# Designing an antibody Fv against a four helix bundle protein

The target was a four helix bundle protein from a Planctomycetota bacterium.

Target sequence (residues unprefixed): MRFEELRVWQEARKLVRDVHVALKHLRNDAGLGDQMRRAAISVVSNIAEGNDRGTSREFRQFLIIARGSCGELRAQLYVASDLGYLDEGRFTELTTQASVLSKMLSAFIASLTKQ

Starting Fv (heavy chain H:, light chain L:, each numbered sequentially): VH: DVQLQESGPSLVKPSQTLSLTCSVTGDSITNDFWSWIRKFPGNRLEYMGYVYPNGDTDYNPSLKSRISITRDTSKNQYYLDLNSVTTEDTATYYCANLDNDYWGQGTLVTVSA VL: DIVLTQSPATLSVTPGNSVSLSCRASQSVFKVLHWYQQKSHESPRLLIKFASTLVSGIPSRFSGSGSGTDFTLSINSVETEDFGMYFCQQSLLSPQTFGGGTKLEIK

Computed backbone of the complex, before any changes:
């Protein structure tokens, strides 16, 4: 299985692009933009690594990490909005996208549990 | 409760654009991903594509050059445009959100001269 | 694309008997496979999610099993309301795909 075929990876990849686009003009932000970009990249990177580790147990472990990074990004989006770095429309779009991705990750993680 | 309803023409001529509307009530379309699915006369189901919370789209590669999914968040509606239709596009079209098991009633669109 | 092959194409059964419907994926989808029922003139309805999780409100006579490439939907003691089409669907890999369906009909 190639990670490029995974829906959850494709959604994470799009989230990275959307975060970068939303933050491309951000200046004097005390490093928040860099942290948000790193959190978004961590989501996509952990999904790919978990897939390539070759076992369901390891895949599940990396998906849990990816979900954690998705939650970190979602929290940072609130901070960026509070500080005026994102307008309300951009904030709503990105937090919804991150929340849906987190739900997809949770469902996939649950599917890897032995029954 | 969330409800989806398709609307649009039931007959479209070959080479024209098939255009459908999905009206969503009970939730904002900015809160999830929304899709179009079609069922051909032989009961084959095809996932056509979906629209993101931010308006971006993903399309089934088999339709990529012909399909457009758009939305109007002020009307809480999303749309399907399928260009250059042939009789092979005759199907029942559903708006749906599979993750939550939301389906419209479906609308039969016949492509015929 | 992931091909989901359902068998048999048609299954005739007397009400009260039990049946099993098969879905085979062309590559592993883990447990990210779902079962839908569609009766004539109705929209599809989700029965089983993630291979084996019964959806709230679906009768307990429905059950699902399997993982990887081989999946089964079981109906214990078929009732007259159960006749119709059954589809499996995978949501792990893009594009999402459906099986060709199994028609459950009265014998």

All structures and changes in binding described here were predicted, not measured.

## Trial 1: H:D32Y and L:L92R

H:Asp32 grazed Thr96 and Val100, while L:Leu92 lay against Met1, Leu6 and Phe108 and shared a backbone hydrogen bond with Arg7. Predicted binding strongly favored the starting design, which remained the baseline.

The variant could not be placed reliably. Burying a charge among hydrophobic residues was a plausible cause, though neither replacement was tested alone.

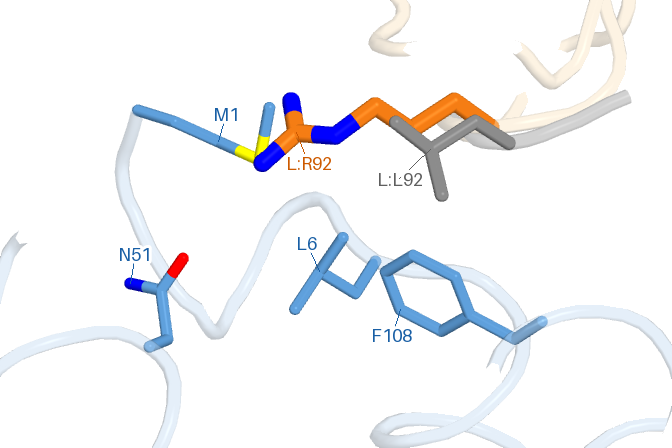
L:L92R overlaid on the starting pose, with the old side chain gray, the new one orange, and target residues Met1, Leu6 and Phe108 blue. Only one of the repeated predictions is pictured each time, with dashes for its possible hydrogen bonds; the description keeps to bonds found in a majority of the models.

## Trial 2: H:D58T and L:K31R

H:Asp58 formed a salt bridge with Lys14 but sat near the like-charged Glu11; L:Lys31 touched Ser111 and Gln115. The variant gained predicted affinity and became the baseline.

H:Thr58 and the H:Thr57 backbone hydrogen-bonded to Lys14, which H:Tyr52 released. L:Arg31 met Ser111 and Lys114. Neutral threonine may have relieved repulsion while still holding Lys14, but either replacement could have contributed.

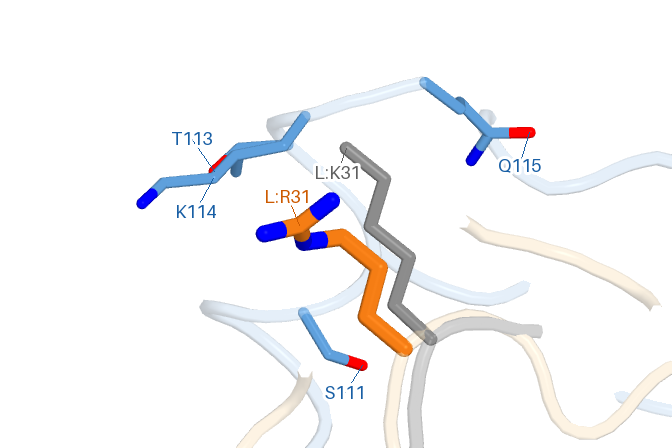
L:K31R beside Ser111, Lys114 and Gln115.

## Trial 3: H:D56Y and L:S52W

H:Asp56 paired with Arg17, close to Asp18, and L:Ser52 scarcely reached Lys114. Modelled binding was weaker than in the baseline, so both replacements were dropped.

H:Tyr56 contacted Arg17 and hydrogen-bonded to Asp18, while L:Trp52 touched Gln115. These contacts perhaps failed to repay the lost salt bridge.

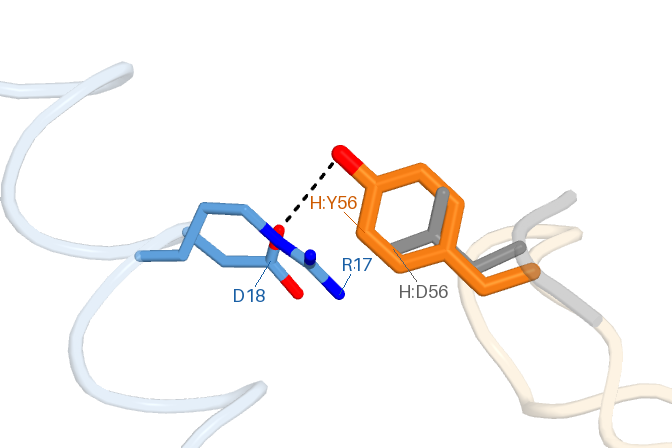
H:D56Y beside Arg17 and Asp18.

## Trial 4: L:S91G

The L:Ser91 backbone hydrogen-bonded to Arg7. Predicted binding was preserved with glycine, and the baseline stood.

L:Gly91 only brushed Arg7, so the tie suggested that serine contributed little here.

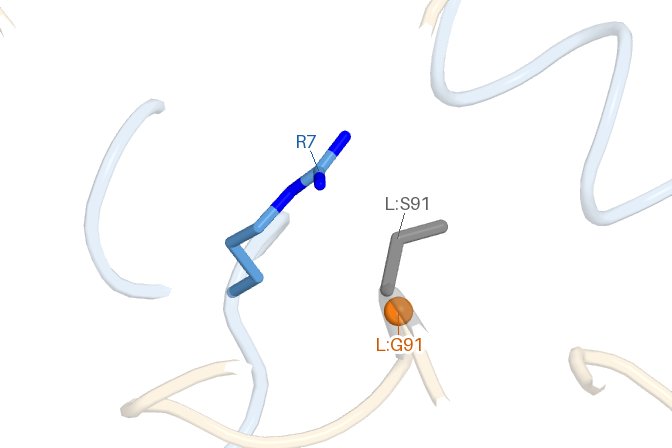
L:S91G beside Arg7.

## Trial 5: L:L93Y

L:Leu93 rested against Met1, Glu5 and Leu6. Tyrosine tied with the baseline in predicted binding and was not kept.

The ring covered the same residues while neighboring contacts shifted, so its extra bulk apparently offered no net benefit.

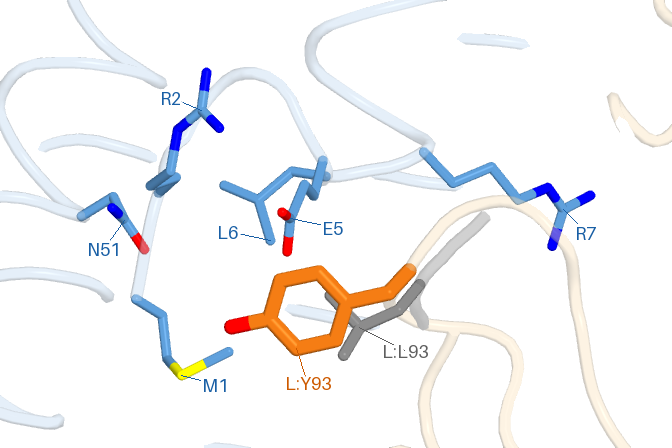
L:L93Y near Met1, Glu5 and Leu6.

## Trial 6: L:F30I and L:Q96E

L:Phe30 nestled among Met1, Phe59, Phe108 and Leu112, and L:Gln96 touched Arg7. The variant showed a large loss of predicted affinity and was discarded.

L:Glu96 gained a salt bridge with Arg7, but L:Ile30 lost Phe59 and Leu112. The shorter, branched side chain probably underfilled this hydrophobic patch, although stripping water from the new charge may also have been costly.

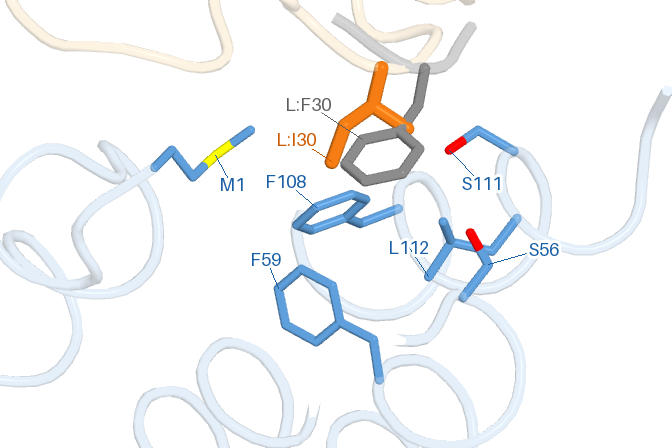
L:F30I near Met1, Phe59, Phe108 and Leu112.

## Trial 7: L:R31W

L:Arg31 lay along Ser111 and Lys114. With tryptophan, computed binding was far weaker, and the baseline stood.

L:Trp31 contacted Ser111, Leu112 and Gln115. This largely polar helix end seemed to suit a flexible, positive side chain better than a rigid aromatic one.

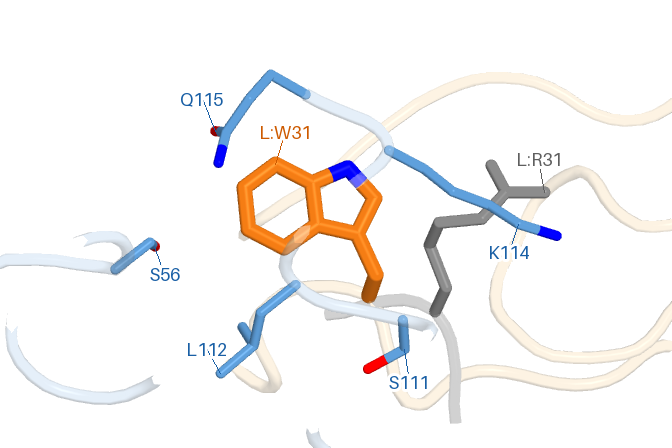
L:R31W near Ser111, Leu112, Lys114 and Gln115.

## Trial 8: H:Y52A

H:Tyr52 hydrogen-bonded to Glu11 and leaned against it and Gln97. Predicted binding improved with alanine, making this the baseline.

H:Ala52 hardly reached Glu11, and contacts from H:Asn54 to Glu93 and H:Thr57 to Lys14 lapsed. However, H:Phe33 now met Met104, H:Pro53 met Val100, and H:Asn54 met Gln97. Removing the ring probably let its neighbors settle against that helix.

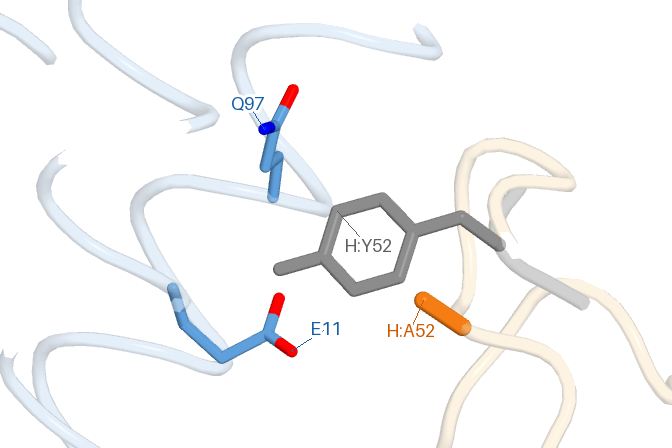
H:Y52A beside Glu11 and Gln97.

## Trial 9: L:F30L and L:R31K

L:Phe30 occupied its hydrophobic patch, and L:Arg31 touched Ser111. The advantage in predicted binding went to the baseline, which was retained.

L:Leu30 held Met1, Phe59 and Phe108 but lost Leu112, and L:Lys31 made only glancing contacts. Looser packing at either position could have explained the decline.

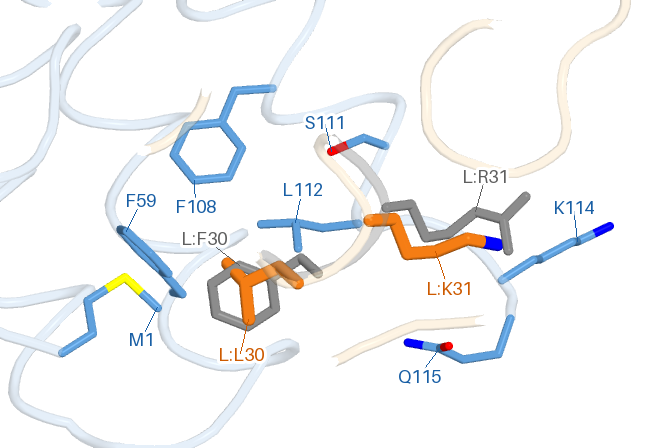
L:F30L and L:R31K near Phe59, Phe108, Ser111 and Leu112.

## Trial 10: H:N31S

H:Asn31 skimmed Thr96 and Val100. Serine brought no appreciable change in predicted affinity and was not adopted.

H:Ser31 touched the same pair just as lightly, suggesting a peripheral position.

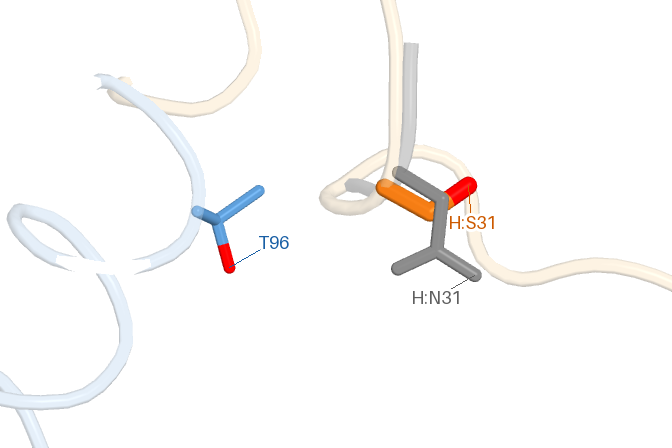
H:N31S near Thr96.

## Trial 11: L:L93M

L:Leu93 covered Met1, Glu5 and Leu6. With methionine, modelled binding was about as strong as in the baseline, which stayed.

L:Met93 kept those contacts. Like tyrosine, it apparently supplied enough nonpolar surface to stand in for leucine.

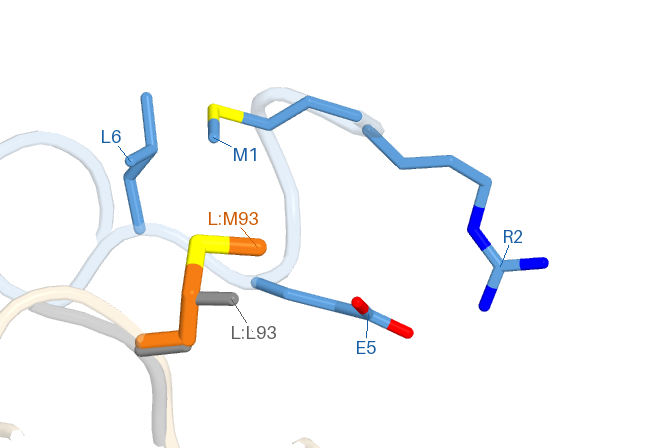
L:L93M beside Met1, Glu5 and Leu6.

## Trial 12: H:P53V and L:F30Y

H:Pro53 touched Val100, while L:Phe30 contacted Met1, Phe59, Phe108 and Leu112. Predicted binding improved, and both replacements entered the baseline.

H:Val53 lay against Thr96 and Gln97. L:Tyr30 kept the ring's contacts and added Ser56, while neighboring L:Arg31 gained a hydrogen bond to the Ser111 backbone. Tyrosine's longer reach, release of proline's backbone constraint, or both may have helped.

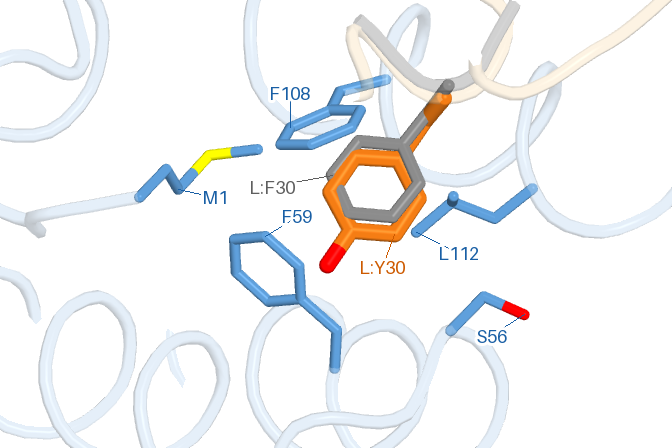
L:F30Y among Met1, Ser56, Phe59, Phe108 and Leu112.

## Trial 13: H:N31S and H:A52S

H:Asn31 lightly touched Thr96 and Val100, as H:Ala52 did Glu11. Predicted binding was a tie, leaving the baseline unchanged.

H:Ser31 remained peripheral, while H:Ser52 hydrogen-bonded to Glu11 and Lys14. Those bonds may merely have replaced similar ones with water.

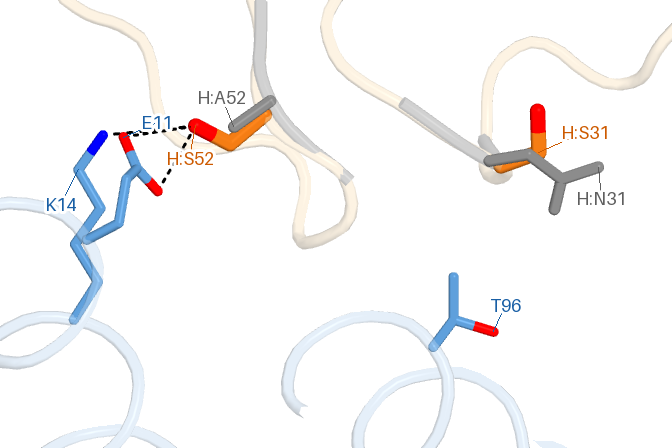
H:A52S and H:N31S near Glu11, Lys14 and Thr96.

## Trial 14: H:A52S and L:R31K

H:Ala52 grazed Glu11; L:Arg31 rested on Ser111 and Lys114 and hydrogen-bonded to their backbones. The variant showed essentially unchanged predicted affinity and was not kept.

H:Ser52 again bonded to Glu11 and Lys14, while L:Lys31 retained only packing against Ser111. The effects were presumably small or offsetting.

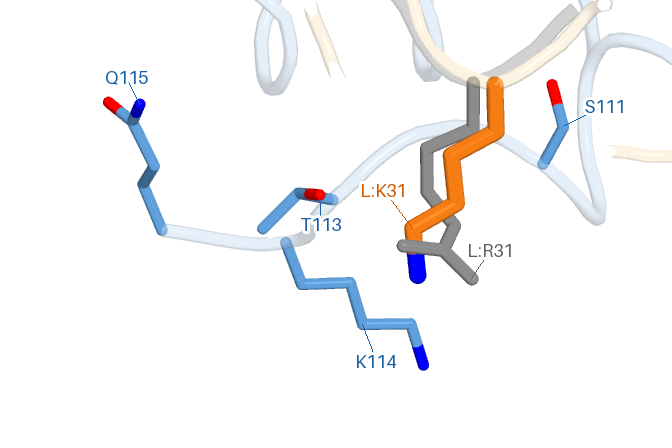
L:R31K near Ser111 and Lys114.

## Trial 15: L:Y30D and L:S91G

L:Tyr30 spanned the hydrophobic patch and Ser56, and the L:Ser91 backbone bonded to Arg7. Computed binding was far weaker than in the baseline, which stood.

L:Asp30 had little contact with the patch, although L:Gly91 kept the backbone bond and H:Asp99 gained a salt bridge with Arg7. Because L:S91G alone had been tolerated earlier, exchanging the ring for a short, charged group was the likely cause.

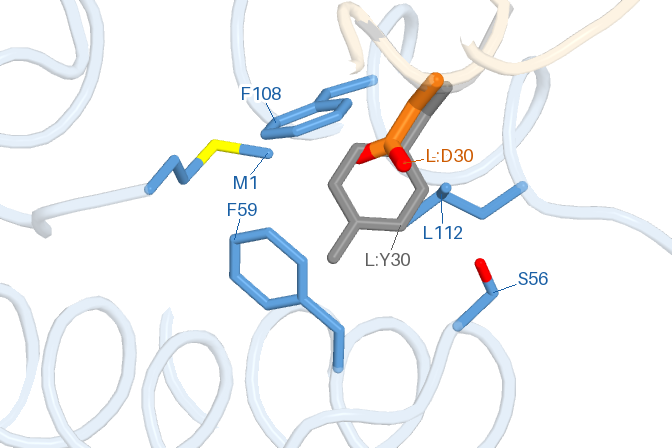
L:Y30D near Met1, Phe59, Phe108 and Leu112.

## Trial 16: L:S52R and L:L92A

L:Ser52 brushed Lys114, while L:Leu92 fitted against Met1, Leu6 and Phe108. Predicted binding was severely impaired, and neither replacement was kept.

L:Ala92 preserved the backbone bond to Arg7 but lost leucine's packing. Since L:Arg52 only skimmed Lys114 and Gln115, the vacated hydrophobic space was the likelier explanation.

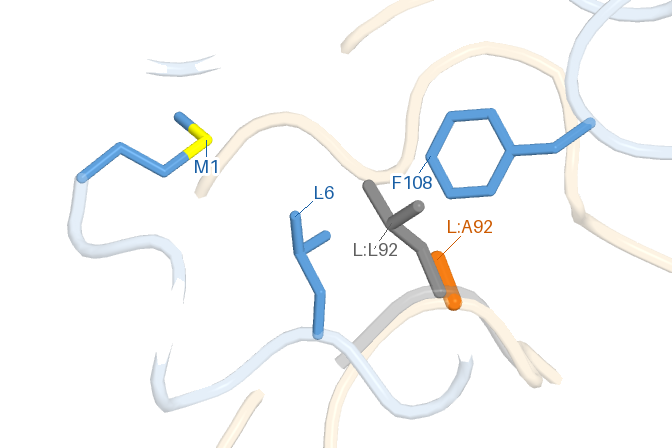
L:L92A beside Met1, Leu6 and Phe108.

## Trial 17: H:N31T and H:T57D

H:Asn31 made marginal contact with Thr96 and Val100, and H:Thr57 with Lys14. Predicted binding favored neither design, so the baseline remained.

H:Thr31 grazed Thr96, and H:Asp57 found no lasting partner on the target. Both probably lay too far out to matter much.

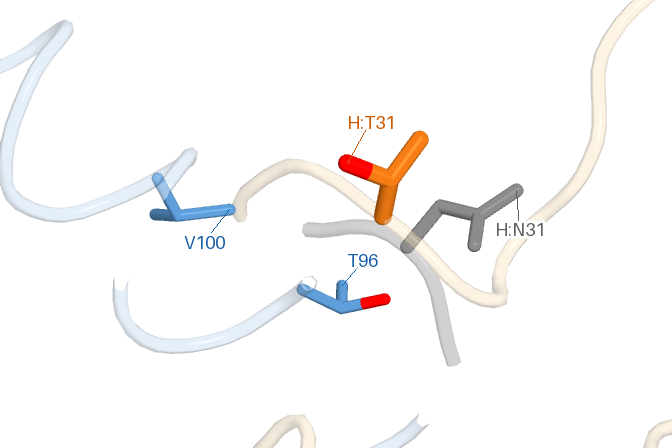
H:N31T near Thr96 and Val100.

## Trial 18: L:R31K

L:Arg31 lay against Ser111 and Lys114, bonding to their backbones. Lysine left predicted affinity about the same, and arginine stayed.

L:Lys31 touched only Ser111, so arginine's hydrogen bonds appeared dispensable. This hinted that H:D58T drove the gain in trial 2, although the surrounding design had since changed.

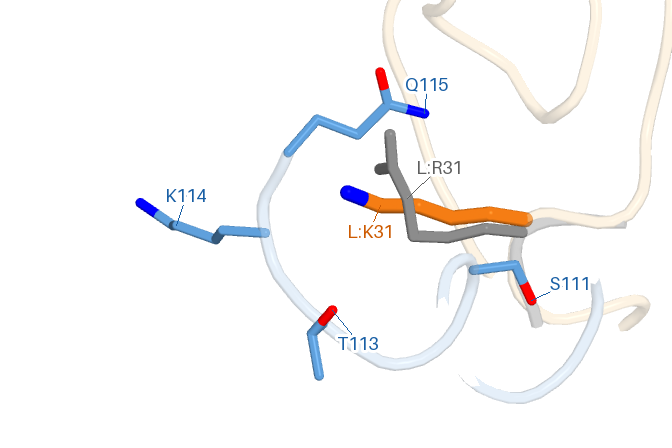
L:R31K beside Ser111, Thr113 and Lys114.

## The design carrying H:Y52A, H:P53V, H:D58T, L:F30Y and L:K31R

The best design came from trial 12. It had a confidently modelled interface and was predicted to bind far better than the start.

Final sequence: VH: DVQLQESGPSLVKPSQTLSLTCSVTGDSITNDFWSWIRKFPGNRLEYMGYVAVNGDTTYNPSLKSRISITRDTSKNQYYLDLNSVTTEDTATYYCANLDNDYWGQGTLVTVSA VL: DIVLTQSPATLSVTPGNSVSLSCRASQSVYRVLHWYQQKSHESPRLLIKFASTLVSGIPSRFSGSGSGTDFTLSINSVETEDFGMYFCQQSLLSPQTFGGGTKLEIK

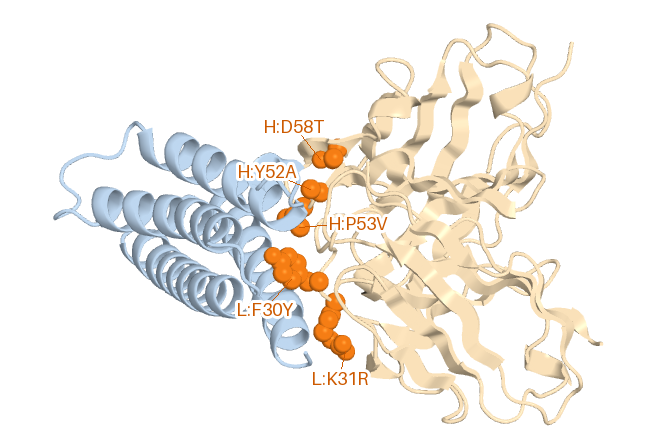
The whole final complex, with the target pale blue, the binder pale orange and side chains differing from the start as orange spheres.

## What this target wanted from a binder

The predictions favored a filled hydrophobic patch around Met1 and Phe108, with an aromatic ring at L:30 and leucine at L:92. Every variant with a smaller or charged residue at either position fared worse, though each carried a second replacement. L:31 accepted arginine or lysine but not tryptophan, whereas L:93 tolerated leucine, methionine or tyrosine. Backbone hydrogen bonds from L:Ser91, L:Leu92 and L:Ser94 held that loop against Arg7 and Glu5.

On the heavy chain, the predictions favored a small residue, alanine or serine, at H:52. Paired replacements gave more tentative support to neutral threonine at H:58 near Glu11, valine at H:53, and aspartate at H:56 opposite Arg17. H:Phe33, H:Tyr50 and H:Asn54 also lined the interface but were never varied, while H:31 and H:57 seemed to offer little.

Above all, the predictions argued against giving up hydrophobic packing in the light chain, a loss that new salt bridges or hydrogen bonds did not appear to repay.